# A minibinder's interface with a DUF177 domain-containing protein

Target, a DUF177 domain-containing protein from a Vulcanimicrobiota bacterium: MGSSPVIDVGSVLFAGRPMALDERVAVPPFSSFTFPQPAHVRLDLRRVDRGLDISGVIEAEVAGECGRCVEDVVVPLVVEVEERFDPPSDAVDPFAENNVLSGTDLDVGDLVRQLVASALPYVLTCREDCRGLCGTCGRSKNDGGGCTCPPELTEGDHGEPQVEDPSFQDP

Starting binder: NEYLREALVFLRFFLENGFRPRYIRRFLSKFFSKNGFDEEIFSEIVKFFEDNGYDSDFLKKLR

In silico complex, binder last:
Amino acid sequence: MGSSPVIDVGSVLFAGRPMALDERVAVPPFSSFTFPQPAHVRLDLRRVDRGLDISGVIEAEVAGECGRCVEDVVVPLVVEVEERFDPPSDAVDPFAENNVLSGTDLDVGDLVRQLVASALPYVLTCREDCRGLCGTCGRSKNDGGGCTCPPELTEGDHGEPQVEDPSFQDP
Amino acid sequence: NEYLREALVFLRFFLENGFRPRYIRRFLSKFFSKNGFDEEIFSEIVKFFEDNGYDSDFLKKLR
């Protein structure tokens, strides 16, 4: 079992004793993305003033389709964690900037869910320079992707004819 | 921007699944950092929130 969704941080908050977490935490699917392995969560928790500071790293693998060439891919995701939970306060927080403590409980599962999902790229790609699909033959334009069309026929989804430049005419 | 449509899919999921505004704003900050801030895109996102009945005031910090 790789989940530790809620932990008691009372010793951190009341005794000032730092706590370290090294856990495997399941991440629920997000839209068309899945997380085939539990995320590896390594966090240091410490009291600063009357609140909880959390720092560390989450390492996950996200599975989905490349948004350009639609191949199935698994991509690593590394999330650097810097979070602060404040004690409850009467202060107005009009822009919802703060996480607020709920007694001595920290919902690690919820925190990880939110951090991982918000760190996802809005478009998942198999590689940074993915060339996508050929507008003519429908095959991948990446090396080994199967497209053999001439380069001028492989542009975008809706390549519009361009006005020819007469200066390039070949006698 | 060709990626706005993909970002809106994320935003709908965030809004429907109890994500806190600070993390939604963090996602959008990354989006604008990568694509450059664009007032028309920002207005589209605000309209998306309002059309779906969500408060958009927390988005003002992105400007």

All structures here are predictions, and the binding outcomes were computed from them rather than measured.

## Helices 1 and 2

The first variant, F14A/K30E, was predicted to bind far more weakly than the starting design, which served as the current lead. In binder helix 1, F14 had rested against target F30, A117 and S118. In helix 2, K30 had hydrogen-bonded to the target backbone from S118 to L120. Neither replacement kept a stable contact, plausibly because alanine is too short and glutamate cannot donate those bonds.

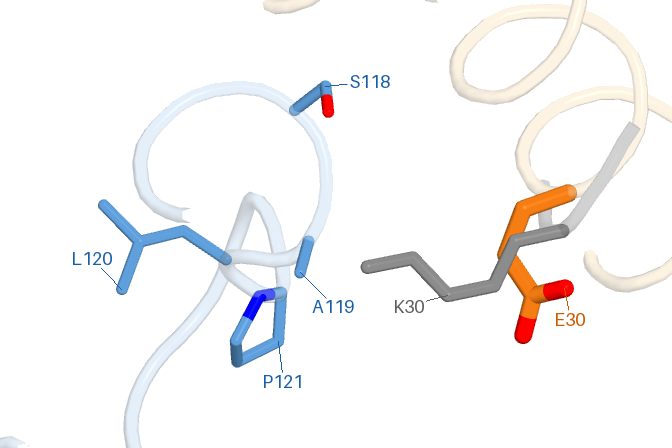
K30E near target S118, A119 and L120, with the old side chain gray, the new one orange and target residues blue. Each close-up shows one of several predicted models, with close polar atoms joined by dashes; some don't hold up in repeat predictions, and the text doesn't count them.

With F14L/F31M, predicted binding dropped sharply. Methionine still reached target Y122 from helix 2, as F31 had, but L14 only grazed target A117. The missing ring at position 14 was the likelier cause, though neither substitution was tested alone.

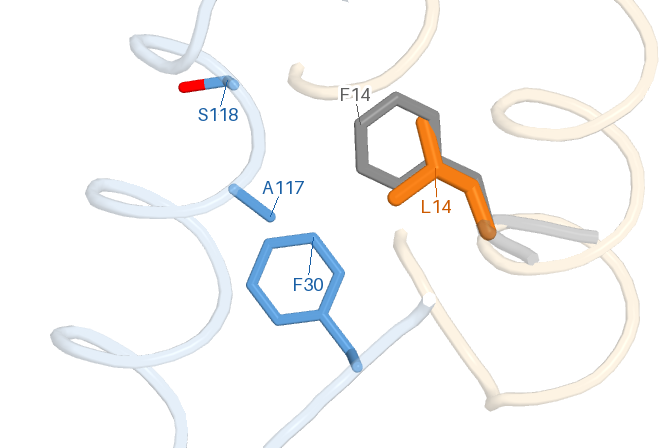
F14L beside target F30, A117 and S118.

Predicted affinity for E2D/P21V was reduced. Binder position 2 had no lasting contact either way. Early in helix 2, valine met target F95 and E97 where proline had met A96, and binder F58 lost target F95. Proline often stabilizes the start of a helix, so replacing it may have unsettled this edge.

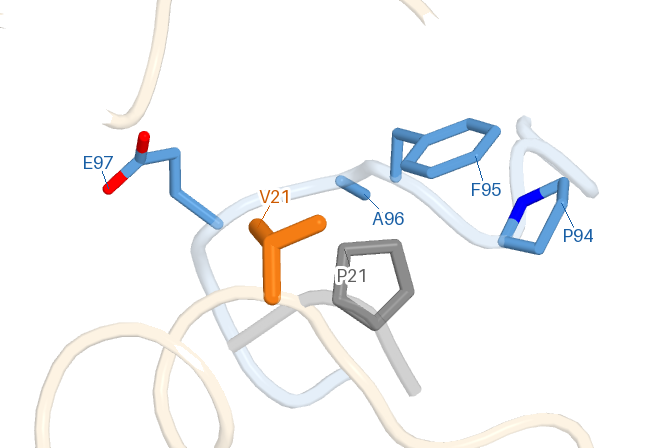
P21V beside target F95, A96 and E97.

Against the current lead, F14L/F19K/F31L came out far worse in the prediction. No reliable bound arrangement emerged, so its contacts could not be read. F19, in the loop between the binder's first two helices, had lain against target F30, R113, Q114 and A117. Lysine there would put a positive charge near R113, while both leucines removed rings from the interface.

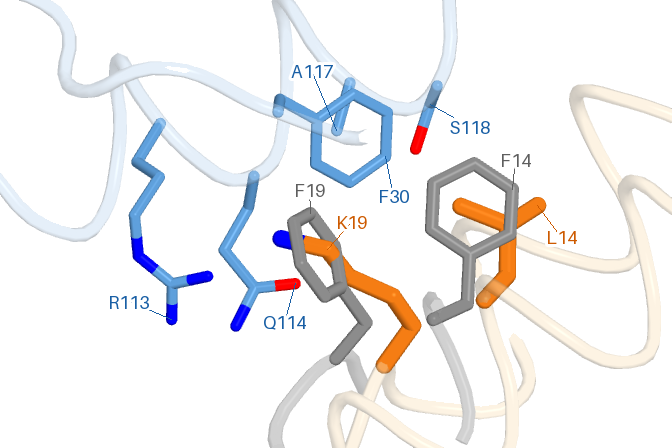
F19K and F14L with target F30, R113, Q114 and A117.

The modelled affinity of E6G/F10W, both in helix 1, was much lower. Binder E6 had only brushed the target. W10 kept the contacts of F10 with target F30, F33 and L120 but lost Y122. The binder also shifted, and its N35 lost a hydrogen bond to Y122. Tryptophan may have been too bulky, or glycine may have loosened the helix.

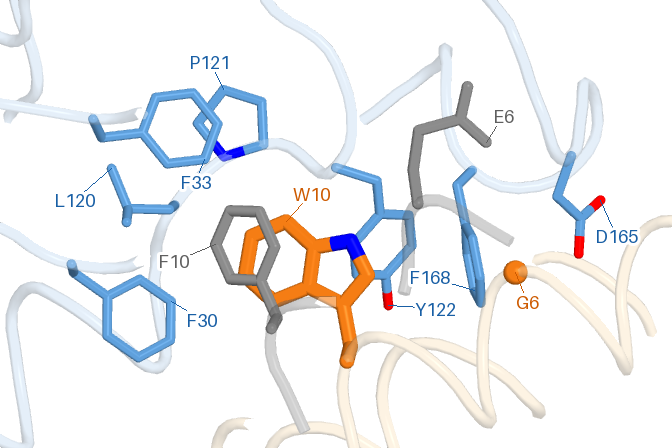
F10W and E6G with target F30, F33, L120 and Y122.

## The connecting loop and helix 2

Once F19I/R22Q/K34D was introduced, the binder was predicted to hold the target more tightly. I19 gave up target F30 but stayed against R113, Q114 and A117. In helix 2, Q22 traded arginine's salt bridge with target E83 and bond to the E97 backbone for a hydrogen bond to N99. D34 kept lysine's contact with target Y122 and added a hydrogen bond, as suits a carboxylate near a tyrosine. Credit could not be divided among the three, and all were carried forward as the current lead.

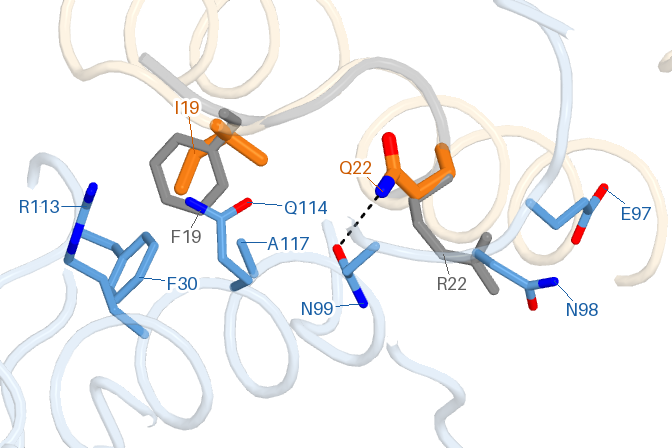
F19I and R22Q with target F30, N99, R113, Q114 and A117.

The Q22L/R25F/D34Y variant was a weaker predicted binder than this new lead. L22 touched target E97 and N98 but could not hydrogen-bond to N99. Binder R25 had formed a salt bridge with target E97 and D34 a hydrogen bond with Y122, whereas neither aromatic replacement held a contact. These positions seemed to need polar partners more than bulk.

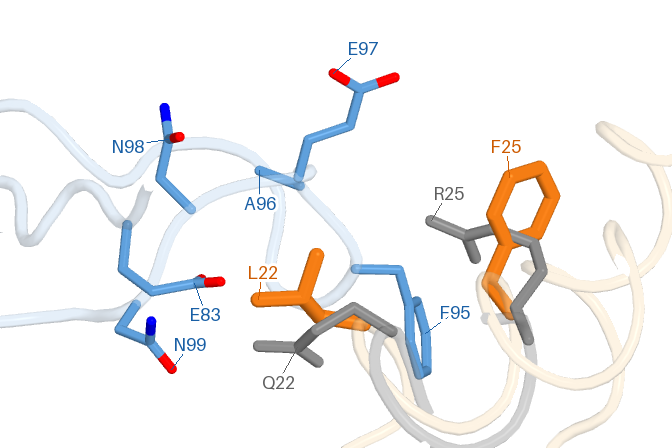
Q22L and R25F near target E97, N98 and N99.

With F13Y/Y23F/R25I, computed binding went down. In helix 1, Y13 retained target F30 and S31 and added a hydrogen bond to the P29 backbone. In helix 2, F23 occupied the same site as tyrosine but, lacking the hydroxyl, lost the hydrogen bonds to target E83 and N99. I25 lost the E97 salt bridge. These losses probably outweighed the new bond.

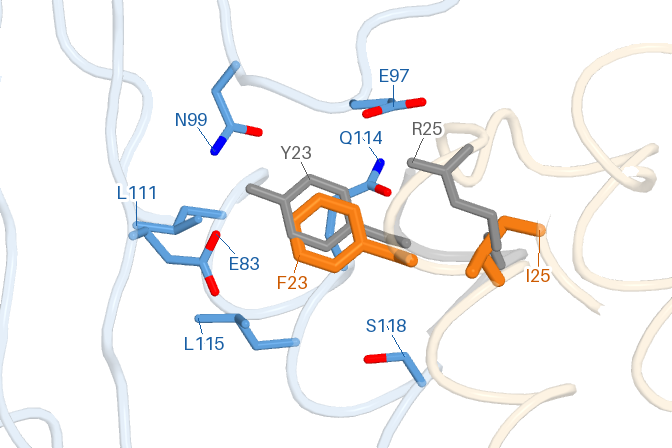
Y23F and R25I with target E83, E97, N99 and Q114.

Predicted affinity for Q22V/F27M was severely compromised. V22 touched target E97 but gave up the bond to N99. In mid-helix 2, F27 had spanned target S118, L120 and Y122, whereas methionine just skimmed S118. A flexible chain apparently covered this patch less well than a flat ring.

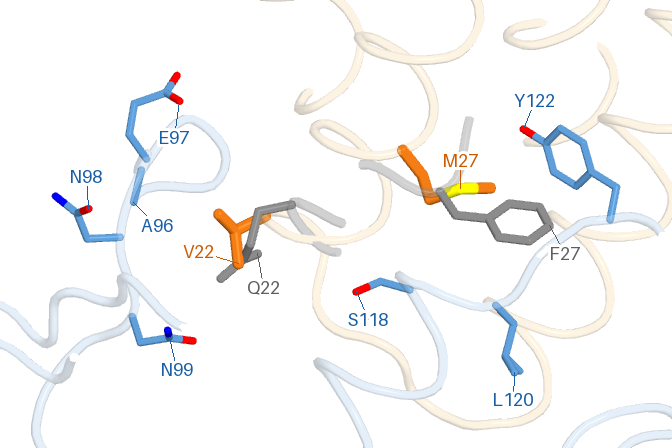
Q22V and F27M with target N99, S118, L120 and Y122.

## The face opposite target F30 and Y122

Relative to the current lead, F10G/F14E was computed to be far worse. Binder F10 had touched target F30, S31, F33, L120 and Y122, but glycine left only a faint contact with F30. E14 kept target F30 and lost A117 and L120. The pair stripped away hydrophobic surface and put a charge beside an oily patch, which likely explains the fall.

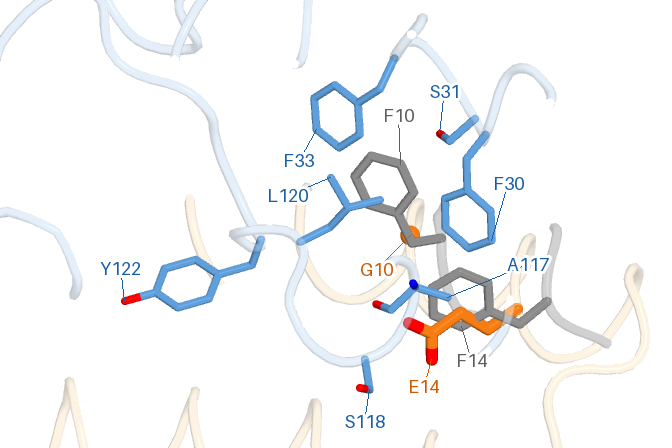
F10G and F14E with target F30, F33, A117 and L120.

F14L/I19A also appeared to have much lower affinity in the model. This time L14 reached target F30 and A117, though not L120. Of the contacts I19 had made with the target's helix, alanine kept just a trace at Q114. Shrinking both side chains probably left this region underfilled.

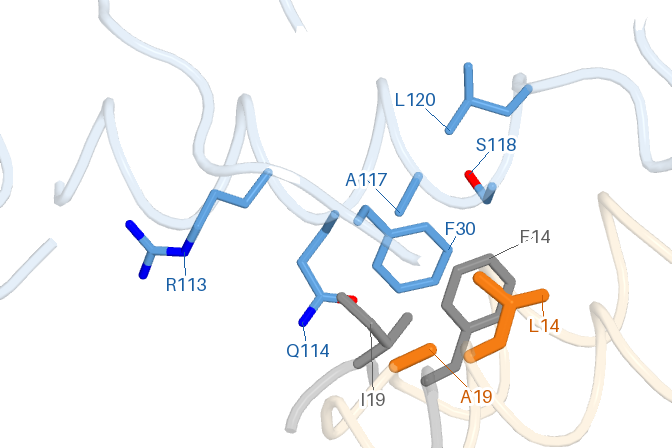
F14L and I19A with target F30, Q114, A117 and L120.

Once it carried E2D/K30E, the binder was expected to bind more loosely. Position 2 again made no lasting contact, and K30 in this lead only brushed target Y122, so the direct contacts explained little. Elsewhere, binder Y3 lost target Y122 and V123, and binder F10 lost S31.

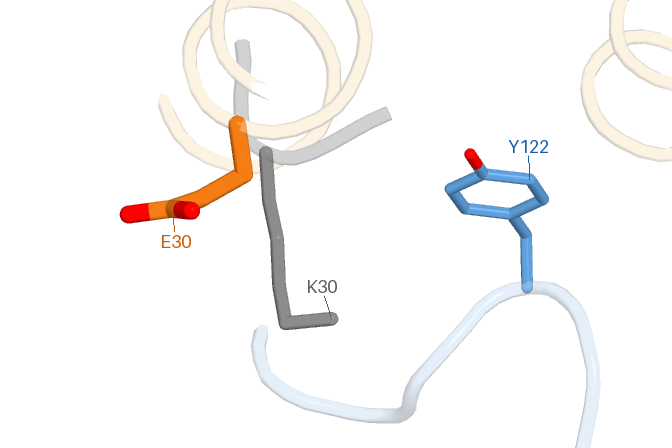
K30E near target Y122.

The F10L/K60E variant was predicted to bind more tightly than the current lead. L10 kept target F33, L120 and Y122 while releasing F30 and S31. Position 60, in binder helix 4, had no stable contact before or after. Leucine may have fitted the hydrophobic site more comfortably, but the contacts did not explain the gain, and the charge reversal could have contributed. Both substitutions joined the current lead.

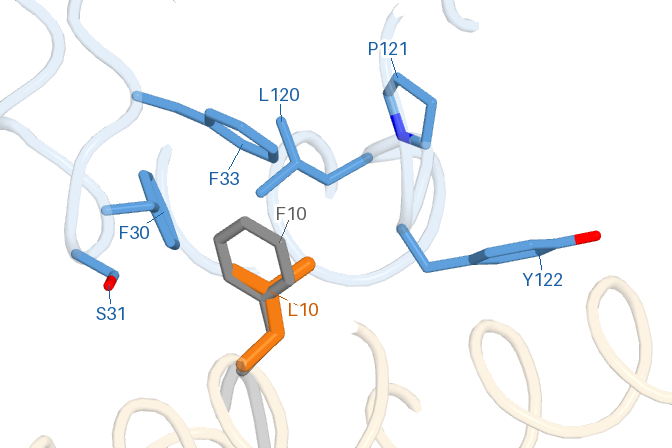
F10L beside target F30, F33, L120 and Y122.

## Around the target's helix and Y122

With E6L/I19L/F27Y, predicted binding fell steeply. L6 gained contact with target V123 and P161, but L19 lost R113, and Y27 kept only S118 of the three residues F27 had touched. Binder L10 and D34 also let go of target Y122. The added hydroxyl at position 27 may have disturbed the packing around that tyrosine.

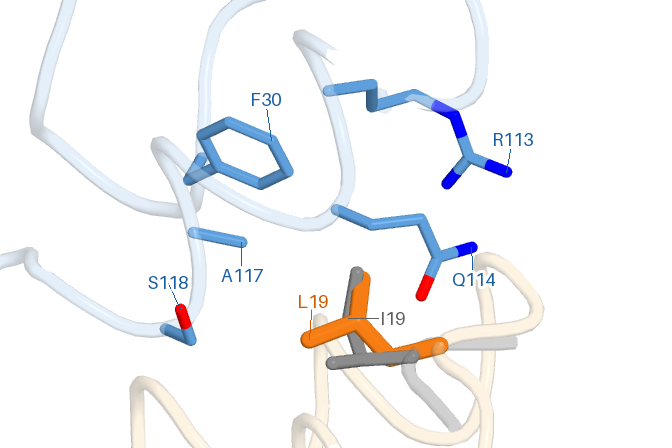
I19L beside target R113, Q114 and A117.

Modelled affinity for L10H/R26K/D34T was diminished. H10 hydrogen-bonded to the backbone of target Y122 but lost L120. In helix 2, K26 preserved arginine's salt bridge with target E83, while T34 lost the hydrogen bond to Y122 and scarcely reached it. The changes at 10 and 34 therefore looked the likelier causes.

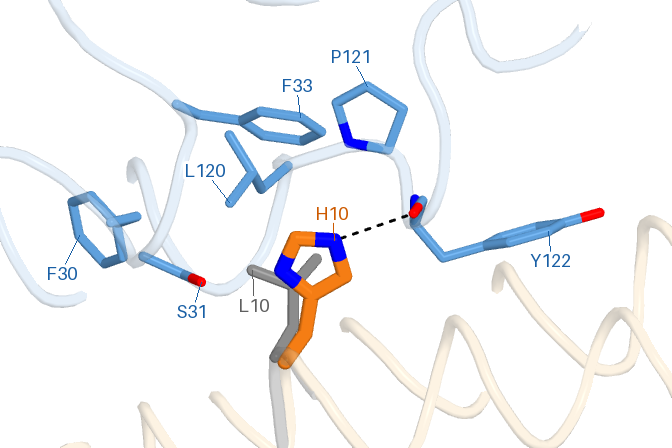
L10H beside target F33, L120 and Y122.

Set against the current lead, E6S/Y23W/F27Y was predicted to be worse. S6 only skimmed target Y122, as glutamate had. W23 added target L111 and a hydrogen bond to Q114 but lost the bonds to E83 and N99, and binder R20 lost N99 too. Y27 again failed to reach target Y122. The larger ring at 23 apparently did not make up for these losses.

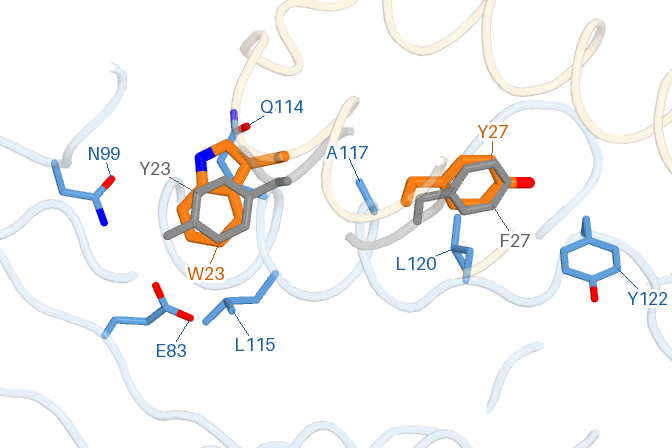
Y23W and F27Y with target E83, N99, Q114, L120 and Y122.

## The whole interface

The best design carried F10L/F19I/R22Q/K34D/K60E. It was predicted to bind more tightly than the starting binder, with a confidently modelled interface.

Final binder: NEYLREALVLLRFFLENGIRPQYIRRFLSKFFSDNGFDEEIFSEIVKFFEDNGYDSDFLEKLR

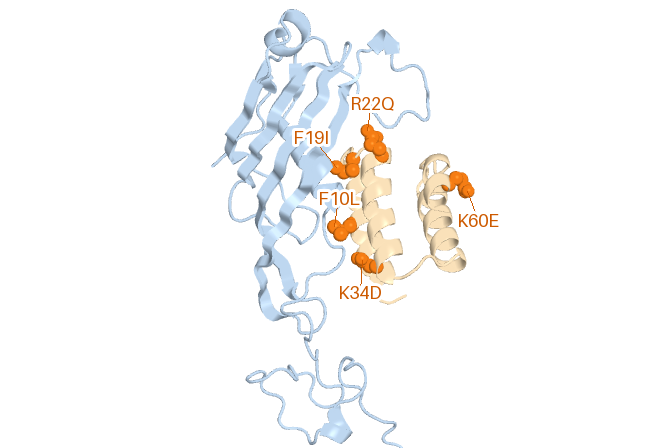
The final complex, with the target pale blue, the binder pale orange and side chains that differ from the start as orange spheres.

The predictions favor hydrophobic cover over target F30, F33, A117, L120 and Y122. On the binder, that means phenylalanine at 14 and 27, leucine or phenylalanine at 10, and isoleucine or phenylalanine at 19, against the target's helix. Beside this core they favor polar partners: binder Y23 for target E83 and N99, Q22 for N99, R25 for E97, a positive side chain at 26 for E83, and D34 for Y122.

They argue against shrinking position 14, putting tyrosine or methionine at 27, placing glutamate at 30, or trading the polar partners for hydrophobic side chains. Because every variant combined substitutions, each of these preferences remains an inference.